Scientist: How does a small protein grip a surface that mixes positive charges, aromatic rings and exposed backbone? The target is RlpA, a probable endolytic peptidoglycan transglycosylase from Bacteroidota, and the design is a 93-residue minibinder.

The target sequence is MKNIFLMLFIAMLFACSPKVSQTGKASFYGDKFNGRKTASGVTFRNSKKIAAHKTLPFGTKVKVTNLANGKSTKVVIQDRGPHVAGRIIDLSKKSARKIGMIDQGIGNVKIEYKKQK

The starting binder is MKLKELVEKLNKKADEKGYPVEVELYKDPEEGNFEVYIKGLKGGVQFNVKKVKEASPEELKKILEESIKDKDEEMKEIAKELFEELVKILKEQ

Predicted structure:
Amino acid sequence: MKNIFLMLFIAMLFACSPKVSQTGKASFYGDKFNGRKTASGVTFRNSKKIAAHKTLPFGTKVKVTNLANGKSTKVVIQDRGPHVAGRIIDLSKKSARKIGMIDQGIGNVKIEYKKQK
Amino acid sequence: MKLKELVEKLNKKADEKGYPVEVELYKDPEEGNFEVYIKGLKGGVQFNVKKVKEASPEELKKILEESIKDKDEEMKEIAKELFEELVKILKEQ
Repeated sequence: MKNIFLMLFIAMLFACSPKVSQTGKASFYGDKFNGRKTASGVTFRNSKKIAAHKTLPFGTKVKVTNLANGKSTKVVIQDRGPHVAGRIIDLSKKSARKIGMIDQGIGNVKIEYKKQK
Repeated sequence: MKLKELVEKLNKKADEKGYPVEVELYKDPEEGNFEVYIKGLKGGVQFNVKKVKEASPEELKKILEESIKDKDEEMKEIAKELFEELVKILKEQ
């Protein structure tokens, strides 16, 4: 009886989709990038919730939390970069505004996403 | 020279050329060294300020080549021109 409950509990943990968390710095794109193609081939607009990440597959949904104020938003990875140590994501202005990051310029963030294969 | 003025000059150069990039100054969290980052869509190119300032002509060529080897031709052209300006500014002192 006890071993069966433990095995069911462990199996439940393995059946959950694991979430990955990463912390680091974020920046956002200026308006000169509007109308230009991202690495995924979509047209970049600062009015959309688009972001860049070094390695996540295009289309990955990511929750970004500004650690200074606890505000978060969901973005979609459509571009590559930033290629800077310690910088983990670049955001559209819409995304940066939603988490109160515009006046900061470069902010400390946490990103969360489902583990990818 | 003040590093903020360096970044301002590089951004002015990029704007004059109509290059679709933004130049940022960044402190490396691991080493504490300053980095110049040329941000573009599809990624960017980074240069260590001290390494560039102290580099010989042969080392400068290697630094540039390594930084751009995986970039598209547009970013290679942009990075090459902005790198030349970076070297000019850093070597003036």

Colleague: Every structure and binding outcome here is computed, not measured. Initially, binder L41 lies against target Y29, F33, R36 and F44, while binder Y26 and Y37 cover the loop around target V84. Binder D15 and E24 pair with target K32 and R87, respectively.

Scientist: Were the binder to carry P20A/Q46A/E84K, how would it fare against that starting parent sequence?

Colleague: It is predicted to bind far better, and becomes the parent sequence. Binder A20 rests against target R36 as the proline does, while A46 gives up the glutamine's contact with target V84. Binder position 84 has no lasting contact either way, but binder E74 gains a salt bridge to target R36. That pairing may help, though no single mutation can take the credit.

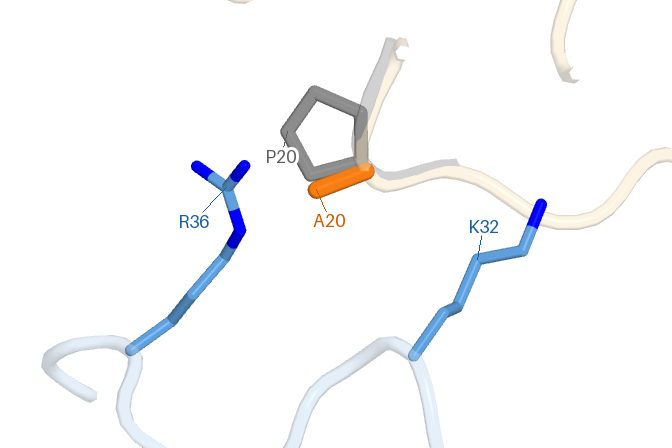
P20A near target K32 and R36, with the old side chain gray, the new one orange and target residues blue. Only one of the repeated predictions is pictured each time, with dashes for its possible hydrogen bonds; a bond that most other predictions lack is treated as absent in the text.

Scientist: Does A20P/Y37H/L41F reduce the binder's hold?

Colleague: Yes, the predicted hold drops sharply, so the parent sequence stays. This candidate cannot be placed reliably. In the parent sequence, binder Y37 lies along target P82, H83 and V84 and hydrogen-bonds to the H83 backbone, which a shorter histidine might not reach. Restoring proline and enlarging binder L41 could also contribute.

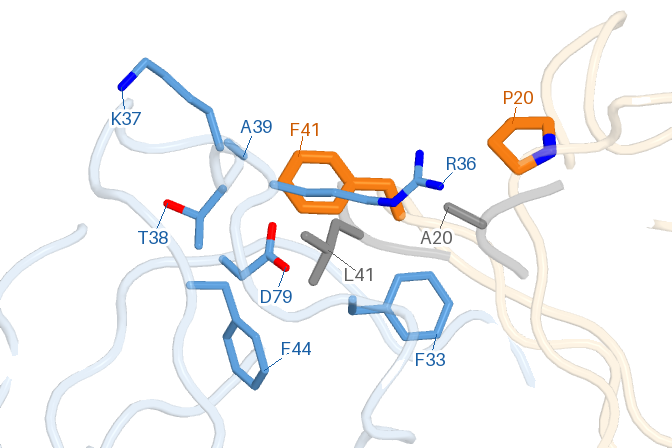
L41F and A20P with target F33, R36, K37, T38, A39, F44 and D79.

Scientist: Suppose I claim D15M/K71Y makes a better binder. Do you agree?

Colleague: I disagree: predicted binding is much worse, and neither mutation is kept. The binding geometry is uncertain, but methionine cannot reproduce binder D15's salt bridge to target K32, and tyrosine may not preserve binder K71's hydrogen bond to target H83.

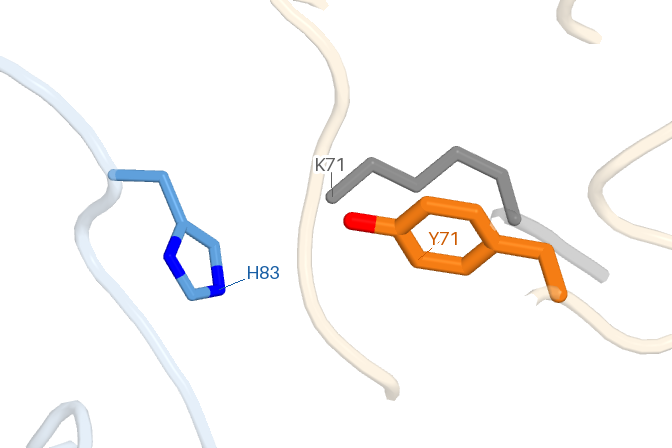
K71Y beside target H83.

Scientist: Any binding benefit from L10I/I89L?

Colleague: Yes, a predicted benefit, and both carry forward. These binder helix positions have no persistent target contact before or after, and binder E24 even loses its hydrogen bond to target S27. The contacts don't explain the gain; altered packing within the binder is one possibility.

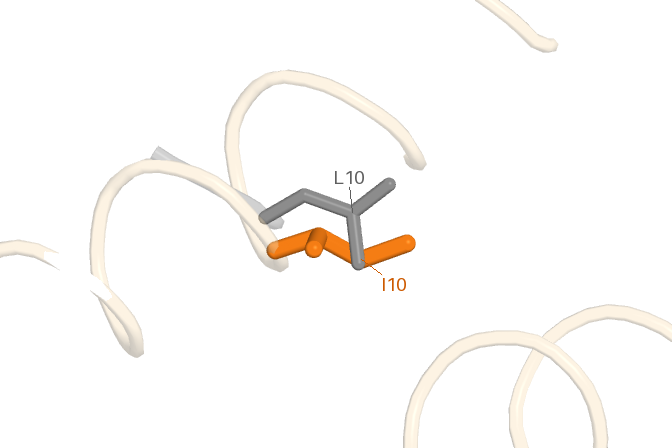
L10I, with no target residue close enough to draw.

Scientist: Could L41V/G43A/E74Q weaken the interaction?

Colleague: Yes, it is expected to weaken it greatly, so all three are dropped. No dependable complex emerges. Valine shortens binder L41's reach toward the target's aromatic rings, and glutamine removes the charge pairing binder E74 with target R36. Binder G43 makes a backbone hydrogen bond with target R80, possibly in a conformation that alanine disfavors.

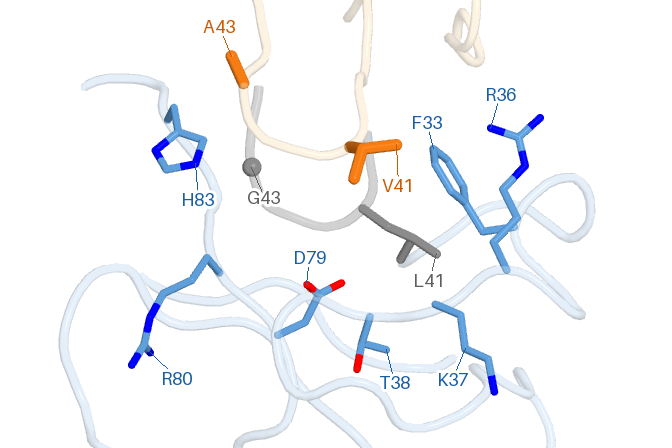
L41V and G43A with target F33, R36, K37, T38, D79, R80 and H83.

Scientist: Is E24S/N33E/G40A an improvement on the parent sequence?

Colleague: No, it is a predicted step backward and is set aside. Binder S24 loses the glutamate's salt bridge to target R87, E33 stays out of contact, and position 40 remains marginal. Binder K39 gains contact with target F33 and a salt bridge to D90, and binder K42 reaches target K37. However, binder G44 and K71 both lose hydrogen bonds to target H83, which may outweigh those gains.

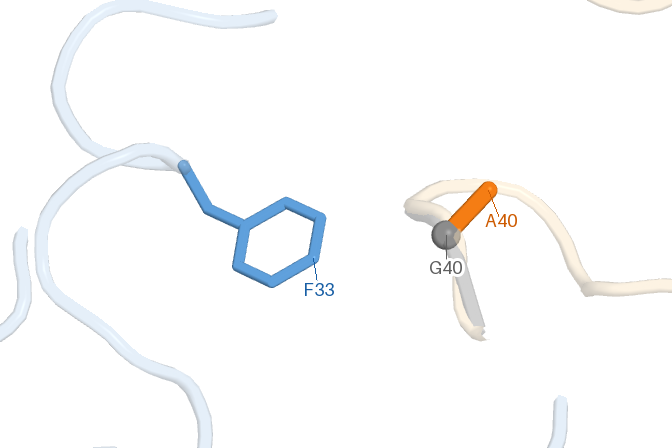
G40A beside target F33.

Scientist: How would the binder fare with E24S/E35G/G40A?

Colleague: Better, by prediction, and this becomes the parent sequence. Binder S24 now hydrogen-bonds to target R87, as does the backbone of binder L25. Binder K39 again gains target F33 and D90, while A40 only grazes the surface. Binder G35 gives up a faint contact with target V84, and binder Y26 loses its hydrogen bond to the target A85 backbone. This candidate differs from the previous one only at binder positions 33 and 35, so avoiding N33E, adding E35G, or both makes the difference.

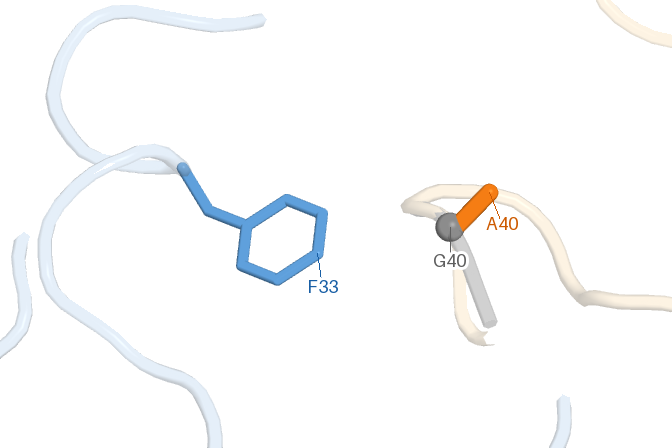
G40A next to target F33.

Scientist: Does E22R/P29W/G44Q loosen the hold?

Colleague: Yes, the modelled hold is much weaker, so the parent sequence stands. The candidate's placement is unreliable. Binder E22 normally hydrogen-bonds to the target G30 backbone and lies against K32 and F33, so arginine could bring repulsion from that lysine. The other mutations add bulk near target A85 and H83.

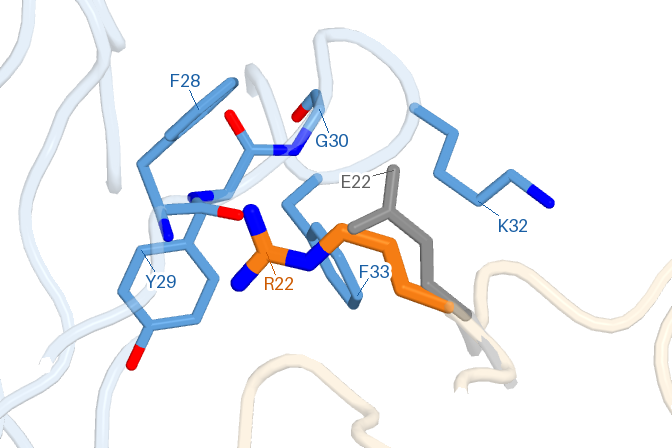
E22R laid onto the earlier design's pose, with target F28, Y29, G30, K32 and F33.

Scientist: Say G18A/V21A/K42Y binds better. Agree or disagree?

Colleague: Disagree; it is predicted to bind worse and is not kept. Binder A18 still skims target R36, A21 retains the backbone bond to target K32, and Y42 keeps the lysine's contacts with target T38, A39 and D79. Binder A20 gains target F33, but binder L41 loses target F44. That loss may matter, though the contacts offer no clear explanation.

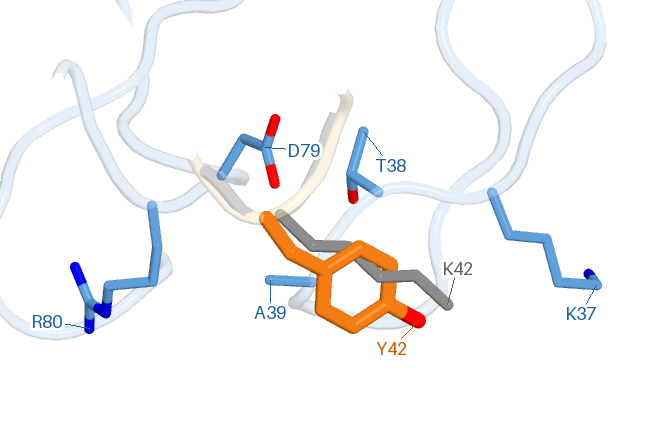
K42Y with target K37, T38, A39, D79 and R80.

Scientist: Is there any benefit from K39M/L41F?

Colleague: None; the pair is a predicted liability and is discarded. Binder M39 still lies against target Y29 and F33, but loses the lysine's salt bridge to target D90 and hydrogen bonds to S27 and the F28 backbone. Binder F41 touches more of the target than leucine does, adding K37, T38 and D79, while binder K42 loses target T38. The extra contact apparently cannot replace the lost polar bonds, or the ring itself fits poorly.

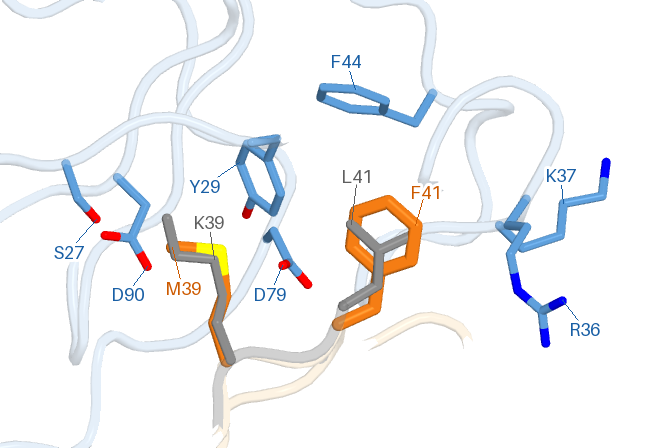
L41F and K39M with target S27, Y29, R36, K37, F44, D79 and D90.

Scientist: Might A20G/K42Q weaken binding?

Colleague: Yes, predicted binding falls a long way, and neither carries forward. Binder Q42 keeps the lysine's contacts and adds a hydrogen bond to the target K37 backbone. Binder G20, however, only brushes target R36, where alanine sits snugly. Losing that methyl group and loosening the loop could be costly, but so could losing the lysine's charge.

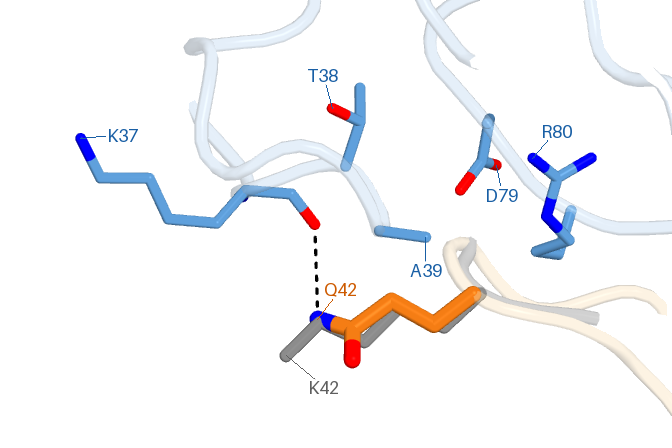
K42Q with target K37, T38, A39, D79 and R80.

Scientist: Does Y19H/K42S/E74Q improve on the parent sequence?

Colleague: No, it is a computed step backward, so nothing changes. Binder S42 keeps the backbone bond to target D79 but loses contact with T38 and A39, suggesting that side-chain length helps here. Binder position 19 stays peripheral to target K32. Binder E74 only skims target R36 by this stage, and glutamine loses even that.

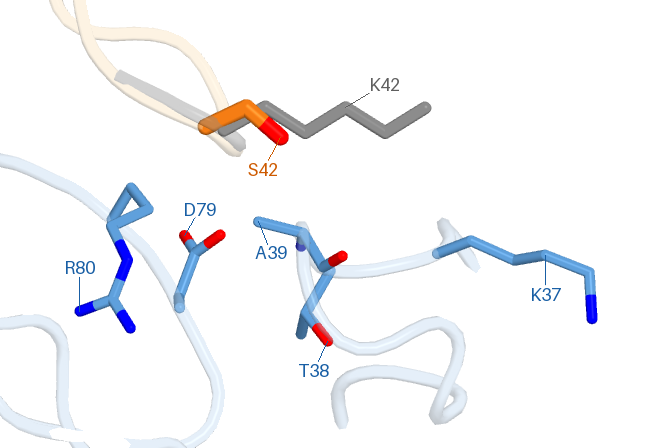
K42S with target K37, T38, A39, D79 and R80.

Scientist: What would A20T/K27M do to binding?

Colleague: It is expected to make it worse, so the parent sequence remains. Binder T20 adds contact with target K32 and F33 and a hydrogen bond to R36, while binder position 27 remains at the fringe of target A85. These contacts don't account for the decline, a reminder that touching more of the target need not help.

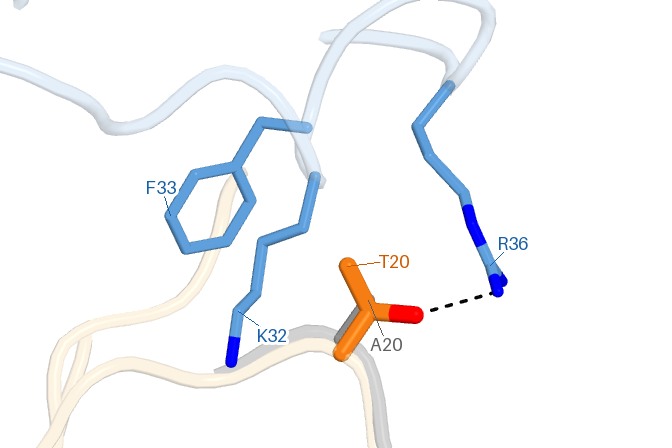
A20T with target K32, F33 and R36.

Scientist: Is the hold reduced by L41V/V45A/K71Y?

Colleague: Yes, severely in the prediction, and the candidate is dropped. Binder V41 retains target R36 but loses Y29, F33 and F44, consistent with valine being too short. Binder Y71 loses the lysine's hydrogen bond to target H83, and A45 loses a faint contact with that same histidine. Two parts of the interface thus give way together.

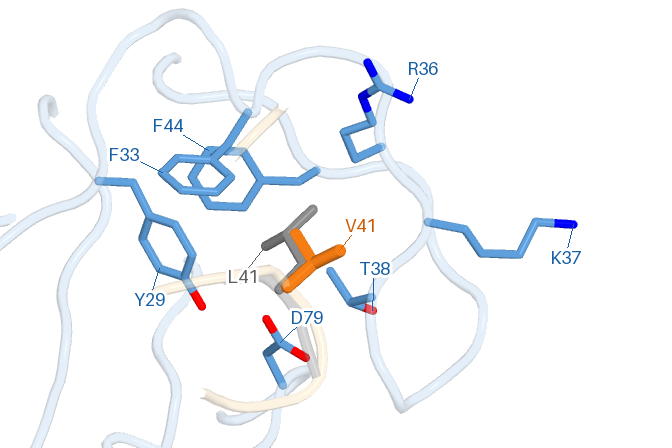
L41V with target Y29, F33, R36, K37, T38, F44 and D79.

Scientist: If I call K39R/A40G/L41K the better binder, do you agree?

Colleague: No, its predicted binding is far worse, and it is not adopted. Its position on the target is unresolved. Arginine keeps binder K39's charge but may not fit its hydrogen bonds. Lysine at binder position 41 would put a charge among aromatic rings and near target R36, and glycine may loosen the binder loop.

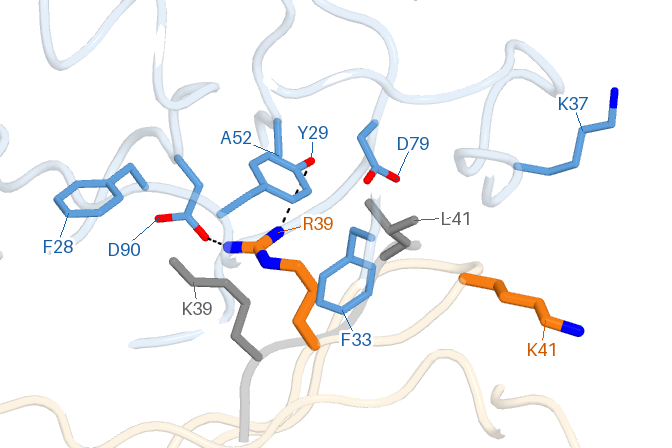
K39R and L41K with target F28, Y29, F33, K37, A52, D79 and D90.

Scientist: Any gain from A20M/V21P/G43S?

Colleague: None; it is a large predicted liability, leaving the parent sequence in place. With no trustworthy complex, the reasons are tentative. Proline lacks an amide hydrogen and restricts the backbone, which could disturb binder V21's bond to target K32. Methionine may crowd target R36, and serine may distort the binder loop at target R80.

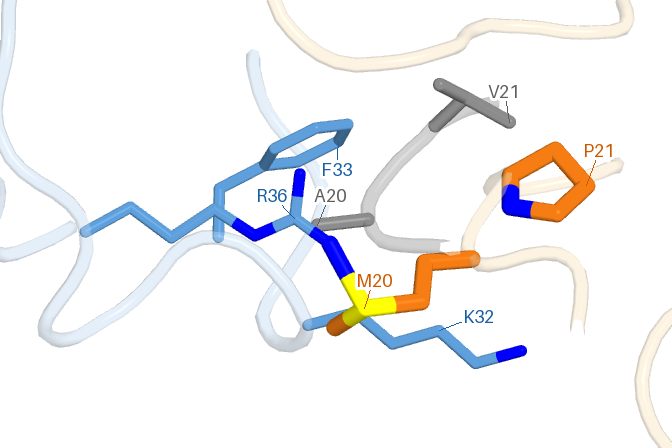
A20M and V21P with target K32, F33 and R36.

Scientist: Could Y19E/A40L/G43T weaken the interaction?

Colleague: Yes, a large loss is predicted, and these mutations are left out. Again the binder finds no reliable placement. Binder Y19 and A40 touch the target only lightly, but leucine and threonine add bulk to the loop that bonds to target R80. Every candidate replacing binder G43 fares much worse, though always alongside other mutations.

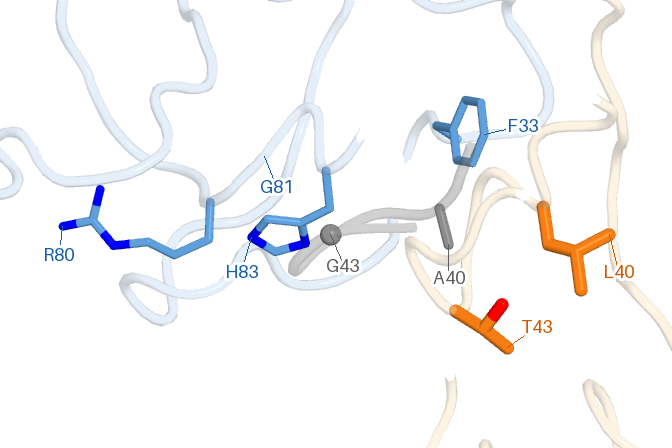
G43T and A40L laid onto the earlier design's pose, with target F33, R80, G81 and H83.

Scientist: Which design is best overall?

Colleague: The one combining P20A/Q46A/E84K, L10I/I89L and E24S/E35G/G40A. It is predicted to bind far better than the start, with a confidently modelled interface.

Its sequence is MKLKELVEKINKKADEKGYAVEVSLYKDPEEGNFGVYIKALKGGVAFNVKKVKEASPEELKKILEESIKDKDEEMKEIAKELFKELVKLLKEQ

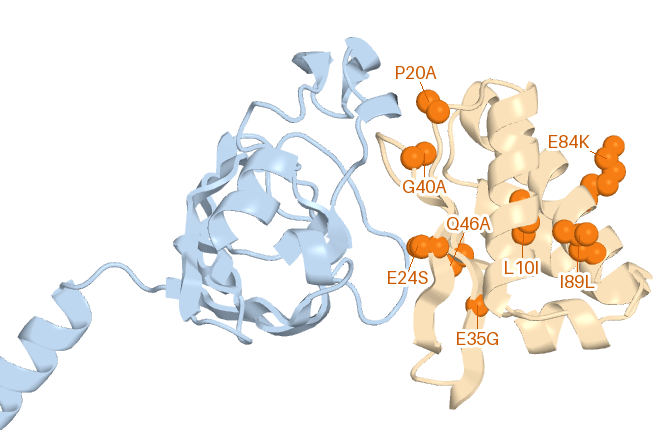
The whole final complex, with the target pale blue, the binder pale orange and side chains that differ from the start as orange spheres.

Scientist: So what does this target want from a binder?

Colleague: The predictions favor a medium-sized hydrophobe, leucine, at binder position 41 against target Y29, F33, R36 and F44. Beside it, they favor lysine at 39 for target S27, F28 and D90, a long lysine at 42 across target T38 and A39, and glycine at 43 against the target R80 backbone.

Around that center, the favored binder has acidic D15 and E22 near target K32, a small A20 against target R36, and S24 bonding to target R87. Its aromatic Y26 and Y37 cover the target V84 loop, with binder K71 bonding to target H83.

Since the mutations come in groups, these individual preferences are inferences. The predictions argue against shrinking or charging binder L41, replacing G43, disturbing the bonds to target K32 and H83, or trading well-placed polar bonds for mere bulk.